Student: The target is a DUF1330 domain-containing protein from Phenylobacterium sp.: MMKSFVIALGAMLLTAASAMAQPAPRNYDKESVTLVQEFQIAPGKFNTFMQDYATNQRASFEIGKKVGGILGYGVSQPITRRPGEPNLYLIITFKDLASYDRSFERADQTAIAVYGSLEKAAAAGAKRSEYATLISSRLLQNLKIVN

The starting binder is a nanobody: QVQLVESGGGLVQAGGSLRLSCAASGNVPPNKTVGWYRQTPGSQRELVATIKMGLLKKAGNTNYVDSVKGRFTISGDNAKNTVYLQMSSLKPEDTAVYYCNLEQRILYTYQEYDYWGQGTQVTVSS

Computed backbone of the complex, before any changes:
């Protein structure tokens, strides 16, 4: 009499080779985007710039916060400065790169809301160019450490 | 801060084609309007075509003067900082110096800066 024994061996295979093949995940992600605009303000014109910033430029940025994806904005003077370096930094943080791109699409609407017309906005920009020269514009991708 | 260099001009028979290139170097802004203009002696520089470029748009909004619609195509390559004007069905009336322009409008201050190339001659013989 032959009795058939069926032994079910559960194979618990540890696939260490599969774990060794997987790369480690990155410890950072993209978050907001910061635009840094560096200006040279003409001698004797700093208060002129700050008056215009406090009114017209801030009105534009506040619209961008409400509908355009601006998270924050500010203006800074360098505390340390080499000869020929910019003397004013305008800093704007956007939610993402898409919000930065959309700000150009919305620029005319914002200009009309603040200045009343595109012609008046252009005139204000031309006036501003007499004493505020753009030296550099840098777009920075902010990175966040993640676990 | 930005330099523009045009190329691709020359002499071509009527009905022929040319491709102009405008290469930008230096601190090239990510959002810009690039245009082709042309000028004949004794005339003002006239717009031919523009393209609006942004970081996320691969095909920008284009605009053409009526006299070149259907014959000329403007396009851009952000990776190369280069804008092209494909000119087809060329006419003697298209003979001019062609200039590239890059315009940057500063967000929220509305200050405008523009840069011009040196120009490239296009001559269309009959």
């Amino acid at each position: 009499m032959m009795k058939s024994f069926v032994i079910a061996l559960g194979a618990m295979l540890l696939t260490a080779a599969s774990a060794m093949a997987q790369p480690a995940p990155r410890n950072y992600d993209k978050e907001s985007v910061t635009l840094v605009q560096e200006f040279q303000i003409a001698p004797g014109k700093f208060n002129t710039f700050m008056q215009d910033y406090a009114t017209n430029q801030r009105a534009s940025f506040e619209i961008g916060k409400k509908v355009g994806g601006i998270l924050g904005y500010g203006v800074s003077q360098p505390i340390t400065r080499r000869p020929g370096e910019p003397n004013l930094y305008l800093i704007i943080t956007f939610k993402d790169l898409a919000s930065y791109d959309r700000s150009f699409e919305r620029a005319d609407q914002t200009a009309i809301a603040v200045y009343g017309s595109l012609e008046k906005a252009a005139a204000a920009g031309a006036k501003r160019s007499e004493y505020a020269t753009l030296i550099s514009s840098r777009l920075l991708q902010n990175l966040k450490i993640v676990n | 801060q930005v330099q523009l260099v045009e190329s691709g001009g020359g002499l071509v028979q009527a009905g022929g084609s040319l491709r102009l290139s405008c290469a930008a170097s230096g601190n090239v802004p990510p959002n810009k309007t690039v245009g082709w203009y042309r000028q004949t002696p004794g005339s003002q520089r006239e717009l031919v075509a523009t393209i609006k470029m942004g970081l996320l748009k691969k095909a920008g909004n284009t605009n053409y003067v009526d006299s070149v619609k259907g014959r000329f195509t403007i396009s851009g390559d952000n990776a190369k900082n280069t804008v092209y004007l494909q000119m087809s069905s060329l006419k003697p009336e298209d003979t001019a110096v062609y200039y590239c322009n890059l315009e940057q409008r500063i967000l929220y201050t509305y200050q405008e800066y523009d840069y011009w190339g040196q120009g490239t001659q296009v001559t269309v013989s009959s």

Where do they meet?

Tutor: Mostly on the target's helices and adjoining strands. Numbering each chain sequentially, the binder's CDR1 and CDR2 lie near target Tyr100 and Asp101, while CDR3 reaches from Phe61 and Phe104 to Arg128 and Leu134. All structures and outcomes here are computed, not measured. Each variant is made from, and compared with, the best design so far, the incumbent.

Student: With phenylalanine in place of Leu107, in CDR3, is binding tightened or loosened?

Tutor: Loosened, the prediction says. Leucine rests against target Tyr100, Ser103 and Phe104. The ring adds target Leu35 and Phe94, but binder Tyr108 loses its hydrogen bond to target Ser103. The extra bulk may disturb its neighbour.

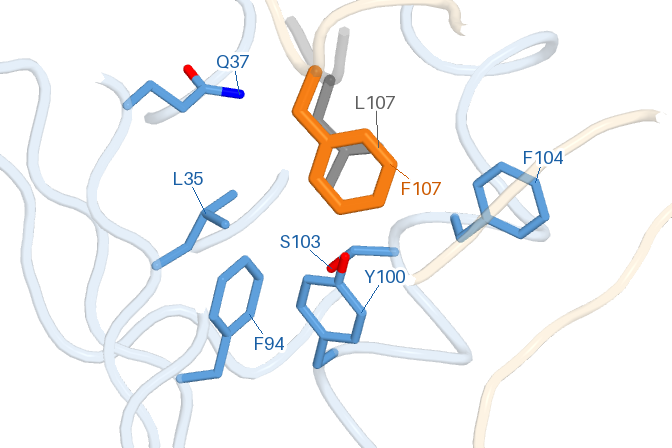
Phenylalanine in place of Leu107 near target Leu35, Phe94 and Phe104, with the old side chain gray, the new orange and target residues blue. Here and below, any dashes link polar atoms that lie close in one sampled model; the text follows the consensus of the predictions, so the two can differ.

Student: Is complex formation favoured by lysine in place of Tyr108, in CDR3?

Tutor: Strongly disfavoured, as computed. Tyrosine lies against target Ser60, Phe61, Ile70 and Thr110, a partly greasy patch that may resist a positive charge. Lysine yields no reliable pose to check that against.

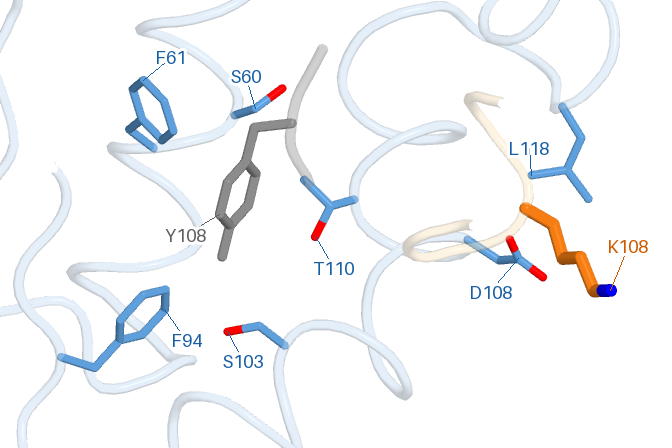
Lysine in place of Tyr108, overlaid on the incumbent's pose, near target Ser60, Phe61 and Thr110.

Student: Does aspartate in place of Tyr108 strengthen binding?

Tutor: No, predicted binding stays about the same. The pose shifts, and aspartate trades most of tyrosine's contacts for a hydrogen bond to target Tyr115 and a salt bridge with target Arg128. These may offset the losses, but the incumbent stays.

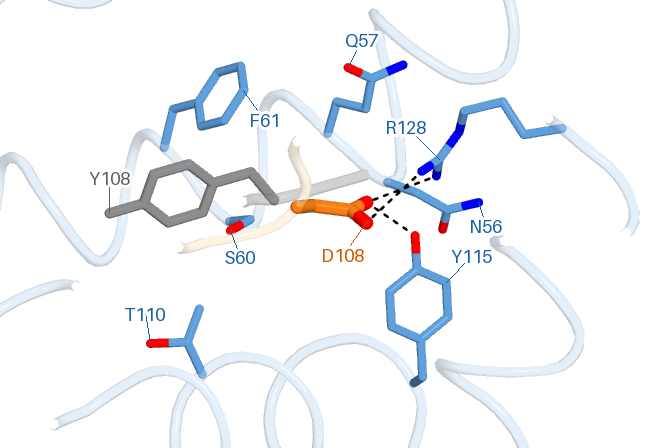
Aspartate in place of Tyr108, with target Ser60, Tyr115 and Arg128.

Student: Does arginine in place of Tyr108 bring stronger binding than the incumbent's?

Tutor: No, modelled binding weakens sharply, with no trustworthy pose. Since aspartate is tolerated, the trouble seems to be positive charge, perhaps because target Arg128 is within reach.

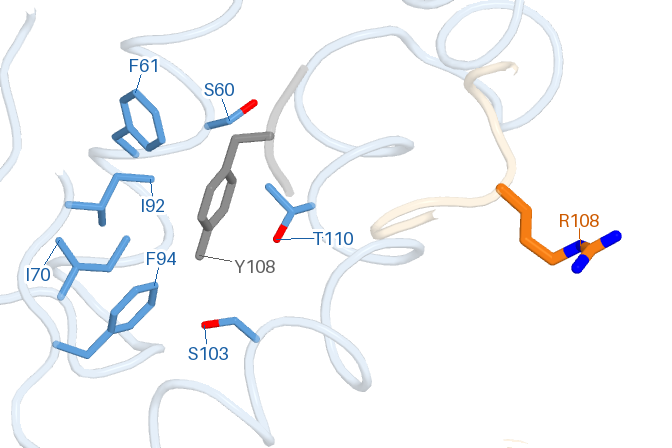
Arginine in place of Tyr108, overlaid on the incumbent's pose, near target Phe61, Ile70 and Phe94.

Student: Before I order histidine in place of Asn31, in CDR1, does it hurt binding?

Tutor: No, it is predicted to help, and this becomes the incumbent. Asparagine touches target Tyr100 and Phe104 and hydrogen-bonds to Asp101. Histidine keeps only Phe104 in this model, while binder Leu107 gains a backbone hydrogen bond to target Gln37. Ring against ring may suit the spot, though the contacts don't fully explain the gain.

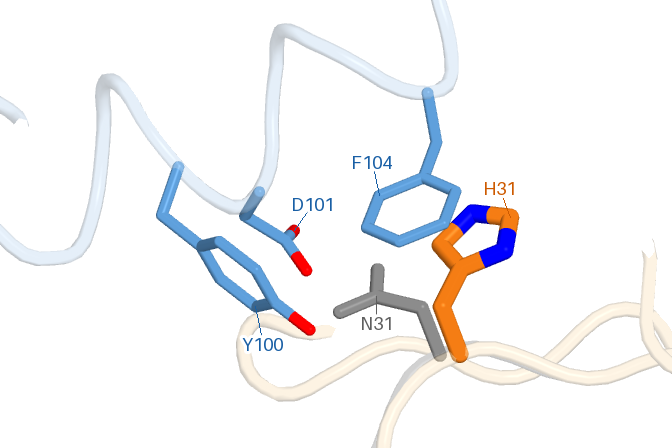
Histidine in place of Asn31, with target Tyr100, Asp101 and Phe104.

Student: Would it bind better or worse with phenylalanine in place of Leu107 and lysine in place of Tyr110, both in CDR3?

Tutor: Worse, by the prediction. Tyrosine hydrogen-bonds to the backbone of target Ala107 and Ala111 and lies against Tyr115 and Ala121, whereas lysine only grazes Ala122 and Gly125. Phenylalanine again reaches target Leu35 and Phe94, but the Gln37 bond goes. It was already a setback alone, so lysine's share is uncertain.

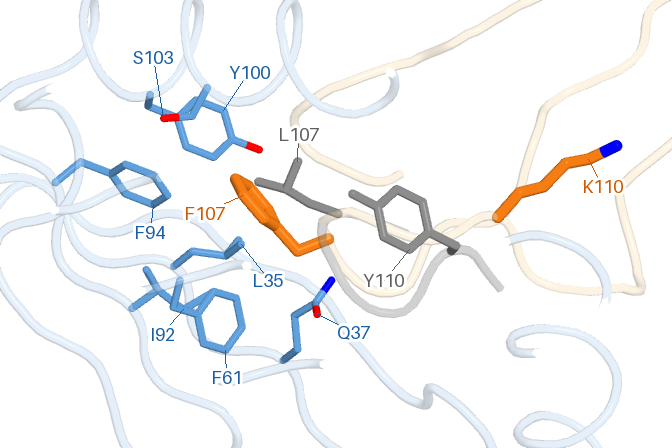
Phenylalanine in place of Leu107 and lysine in place of Tyr110, with target Leu35, Phe94 and Tyr100.

Student: Does leucine in place of Ile106, in CDR3, tighten or loosen binding?

Tutor: Seemingly neither, in the model. Both touch target Leu134. Leucine adds target Phe39, but binder Leu107 loses its bond to target Gln37, possibly an even trade. Isoleucine stays.

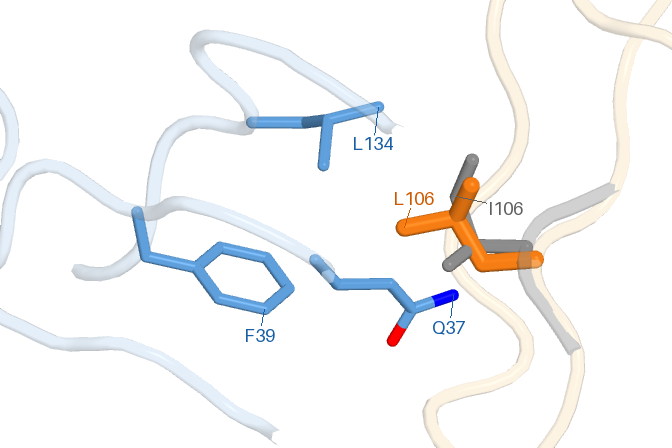
Leucine in place of Ile106, with target Gln37, Phe39 and Leu134.

Student: Is the complex favoured by phenylalanine in place of Leu55, in CDR2, with asparagine in place of Gln104, in CDR3?

Tutor: Heavily disfavoured, as computed. Phenylalanine keeps leucine's contacts with target Leu97, Tyr100 and Asp101 and adds Leu139. Asparagine loses glutamine's faint touch on target Leu134. Binder Ile106 also leaves that residue, and the bond to target Gln37 goes. CDR3 may be unsettled, but neither replacement can be singled out.

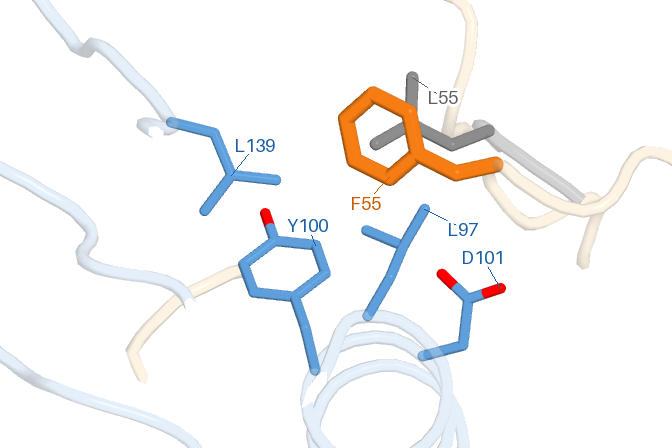
Phenylalanine in place of Leu55, with target Leu97, Tyr100 and Leu139.

Student: Does threonine in place of Pro30, in CDR1, strengthen binding?

Tutor: Yes, predicted binding strengthens greatly, making this the incumbent. Proline only brushes target Tyr100, while threonine hydrogen-bonds to it, and binder Asn27 now lies against target Ser136. Threonine brings a hydroxyl and frees the backbone from proline's ring, and either could help the loop settle.

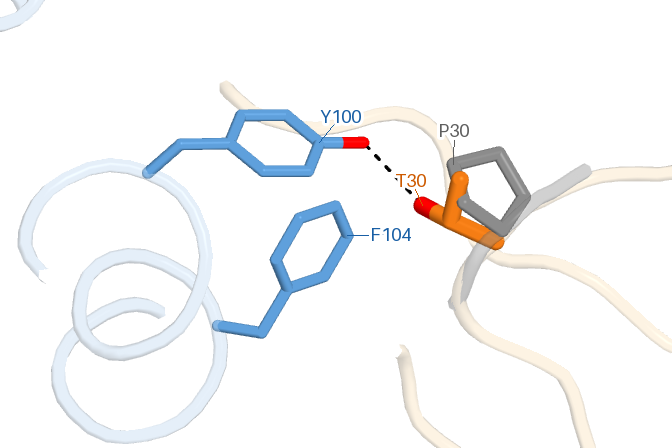
Threonine in place of Pro30, with target Tyr100 and Phe104.

Student: Does phenylalanine in place of both Tyr108 and Tyr113, in CDR3, bring stronger binding?

Tutor: No, modelled binding weakens. Binder Phe108 lies among target Phe61, Ile70, Ile92 and Phe94, without tyrosine's bond to Ser103. Binder Phe113 loses the packing and hydrogen bond to target Leu134 and just skims Ser129. Either missing hydroxyl could be responsible.

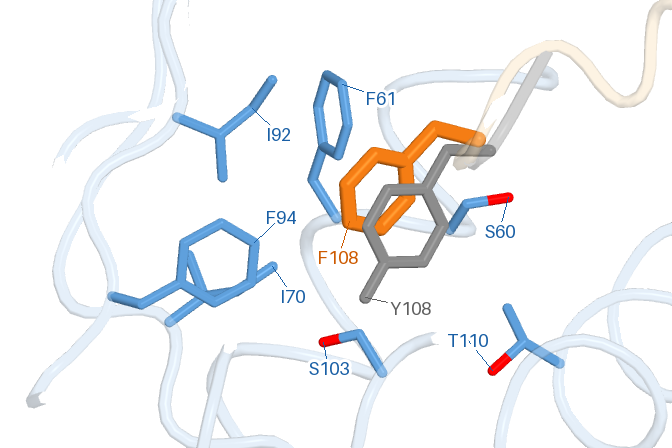
Phenylalanine in place of Tyr108, with target Phe61, Ile70, Ile92 and Phe94.

Student: Before I order histidine in place of Asn27, in CDR1, with aspartate in place of Leu55, do they hurt binding?

Tutor: Yes, predicted binding suffers badly, and no dependable pose emerges. In the incumbent, asparagine hydrogen-bonds to target Ser136, and leucine covers target Leu97 and Tyr100. Aspartate would put a negative charge on that greasy surface, near target Asp101. That is a plausible cause, but histidine may contribute.

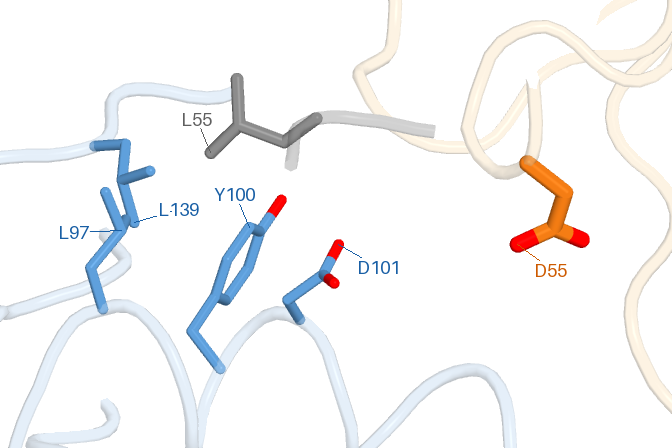
Aspartate in place of Leu55, overlaid on the incumbent's pose, near target Leu97, Tyr100 and Asp101.

Student: Would it bind better or worse with serine in place of Gly54 and phenylalanine in place of Leu56, both in CDR2?

Tutor: Better, as computed, and both enter the incumbent. Serine lightly touches target Asp101, where glycine has no lasting contact. Phenylalanine keeps leucine's contacts with target Leu97 and Asp101 but drops Ala98. Binder Lys58 gains a salt bridge with target Asp101, which may explain the gain, though the credit belongs to the pair.

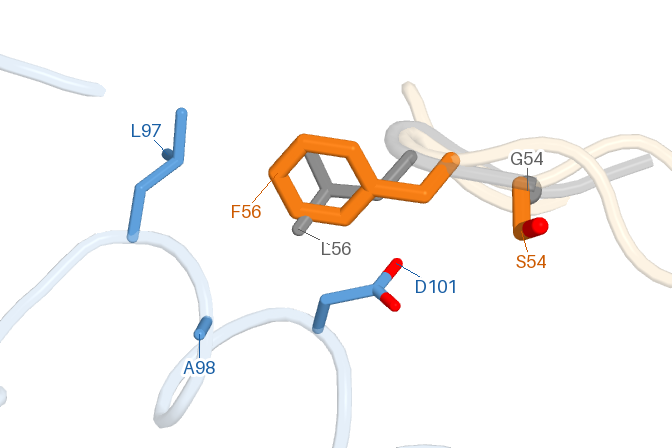
Serine in place of Gly54 and phenylalanine in place of Leu56, with target Leu97, Ala98 and Asp101.

Student: With tyrosine in place of Thr30, is binding tightened or loosened?

Tutor: Loosened, by the look of the model. The hydrogen bond to target Tyr100 disappears, and tyrosine finds no stable partner. Its hydroxyl probably sits too far out, so merely removing proline seems insufficient.

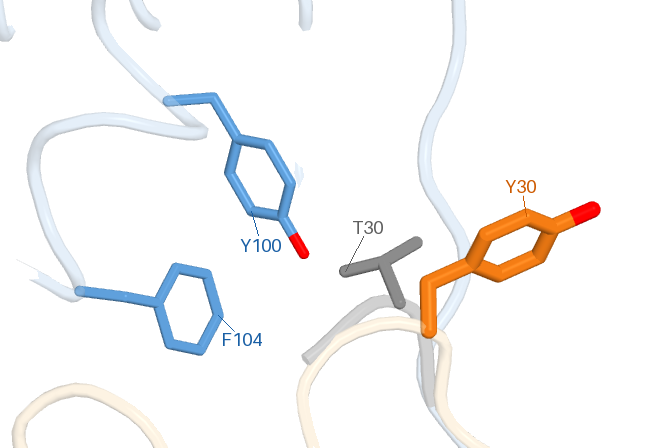
Tyrosine in place of Thr30, with target Tyr100 and Phe104.

Student: Is complex formation favoured by alanine in place of Leu107?

Tutor: It is predicted to be strongly disfavoured. Alanine keeps only target Phe104, losing Ser103 and the backbone bond to Gln37. A methyl group presumably leaves the space underfilled.

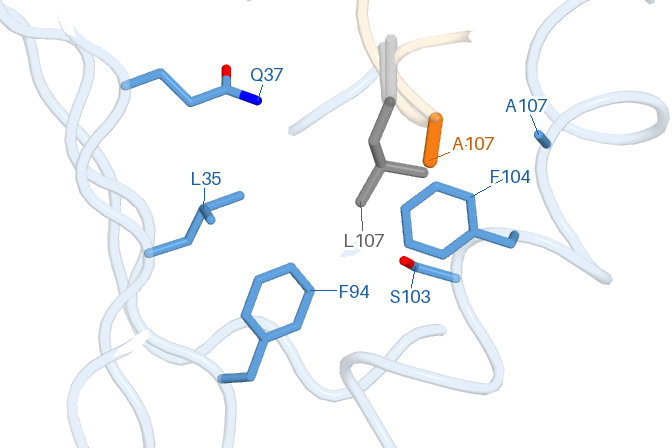
Alanine in place of Leu107, with target Gln37, Ser103 and Phe104.

Student: Does arginine in place of Leu107 strengthen binding?

Tutor: No, computed binding gets much weaker. Arginine hydrogen-bonds to the backbone of target Ser103 but loses leucine's contacts. The pose shifts, binder Lys58 loses its salt bridge with target Asp101, and binder Tyr110 leaves target Ala107. A long, charged chain seems a poor fit here.

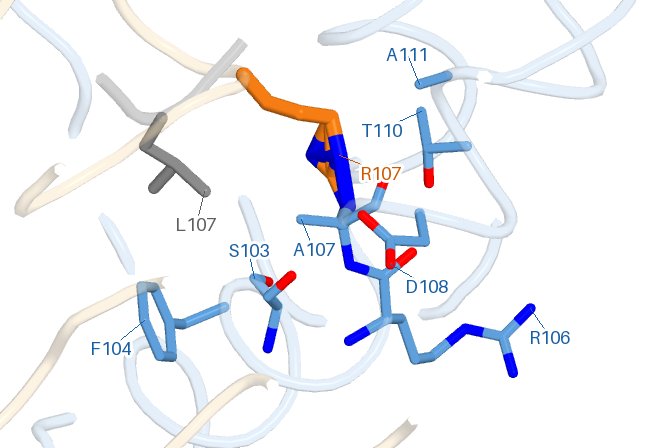
Arginine in place of Leu107, with target Ser103, Phe104 and Ala107.

Student: Does aspartate in place of Thr109, in CDR3, bring stronger binding than the incumbent's?

Tutor: No, predicted binding weakens greatly. A salt bridge with target Arg128 replaces threonine's backbone hydrogen bond to it. However, binder Arg105 loses its salt bridge with target Asp108, and binder Tyr110 leaves target Ala107. The new pairing may pull the loop out of position.

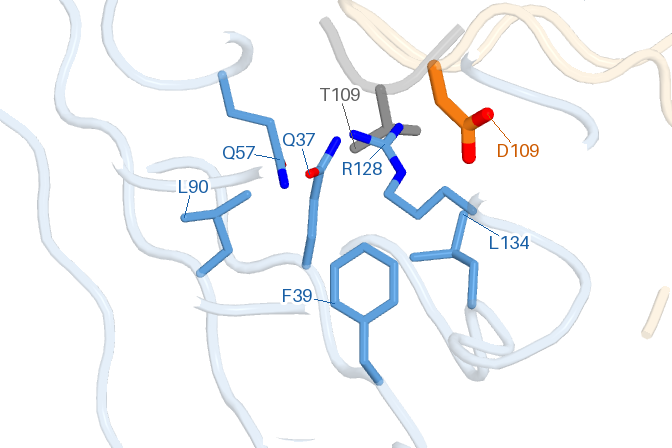
Aspartate in place of Thr109, with target Gln37, Arg128 and Leu134.

Student: Before I order serine in place of Leu107, does it hurt binding?

Tutor: Yes, modelled binding suffers severely. Serine still touches target Ser103 and Phe104, even hydrogen-bonding to the former, but the Gln37 bond goes, and binder Tyr110 loses its bonds to target Ala107 and Ala111. A small polar group apparently cannot seat the loop as leucine does.

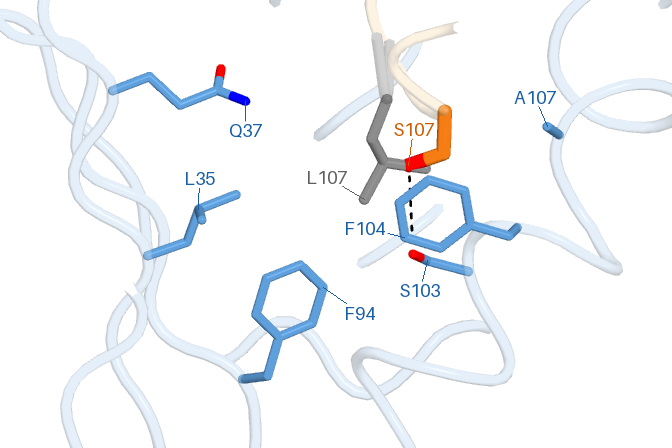
Serine in place of Leu107, with target Gln37, Ser103 and Phe104.

Student: Which design is best overall?

Tutor: The one carrying Thr30, His31, Ser54 and Phe56. It is predicted to bind far better than the start, with a confidently modelled interface: QVQLVESGGGLVQAGGSLRLSCAASGNVPTHKTVGWYRQTPGSQRELVATIKMSLFKKAGNTNYVDSVKGRFTISGDNAKNTVYLQMSSLKPEDTAVYYCNLEQRILYTYQEYDYWGQGTQVTVSS

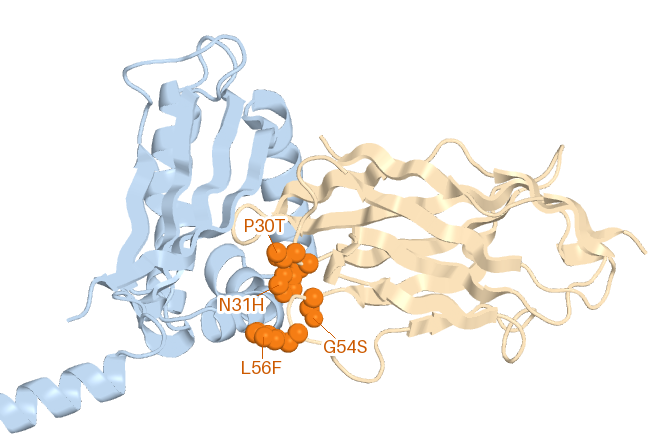
The final complex, with the target pale blue, the binder pale orange and side chains that differ from the start as orange spheres.

Student: What does this target want from a binder?

Tutor: The predictions favour keeping CDR3, which carries much of the interface. Binder position 107 wants a medium-sized hydrophobic side chain against target Ser103 and Phe104, and leucine outdoes every alternative tried. Position 108 takes tyrosine against target Phe61 and Ile70, or aspartate in a shifted pose, while 106 accepts isoleucine or leucine. Binder Arg105, Thr109, Tyr110, Gln111 and Tyr113 supply a salt bridge and hydrogen bonds, though only Thr109 is tested alone.

The predicted gains come around target Tyr100, Asp101 and Phe104. They favour a small hydrogen-bonding residue at binder position 30, histidine at 31, and Ser54 with Phe56, alongside Leu55 on target Leu97 and Lys58 pairing with target Asp101 and Glu105.

They argue against positive charge at binder position 108, small, charged or bulkier residues at 107, aspartate at 109 and tyrosine at 30. Even an attractive new salt bridge can come with losses elsewhere in the loop.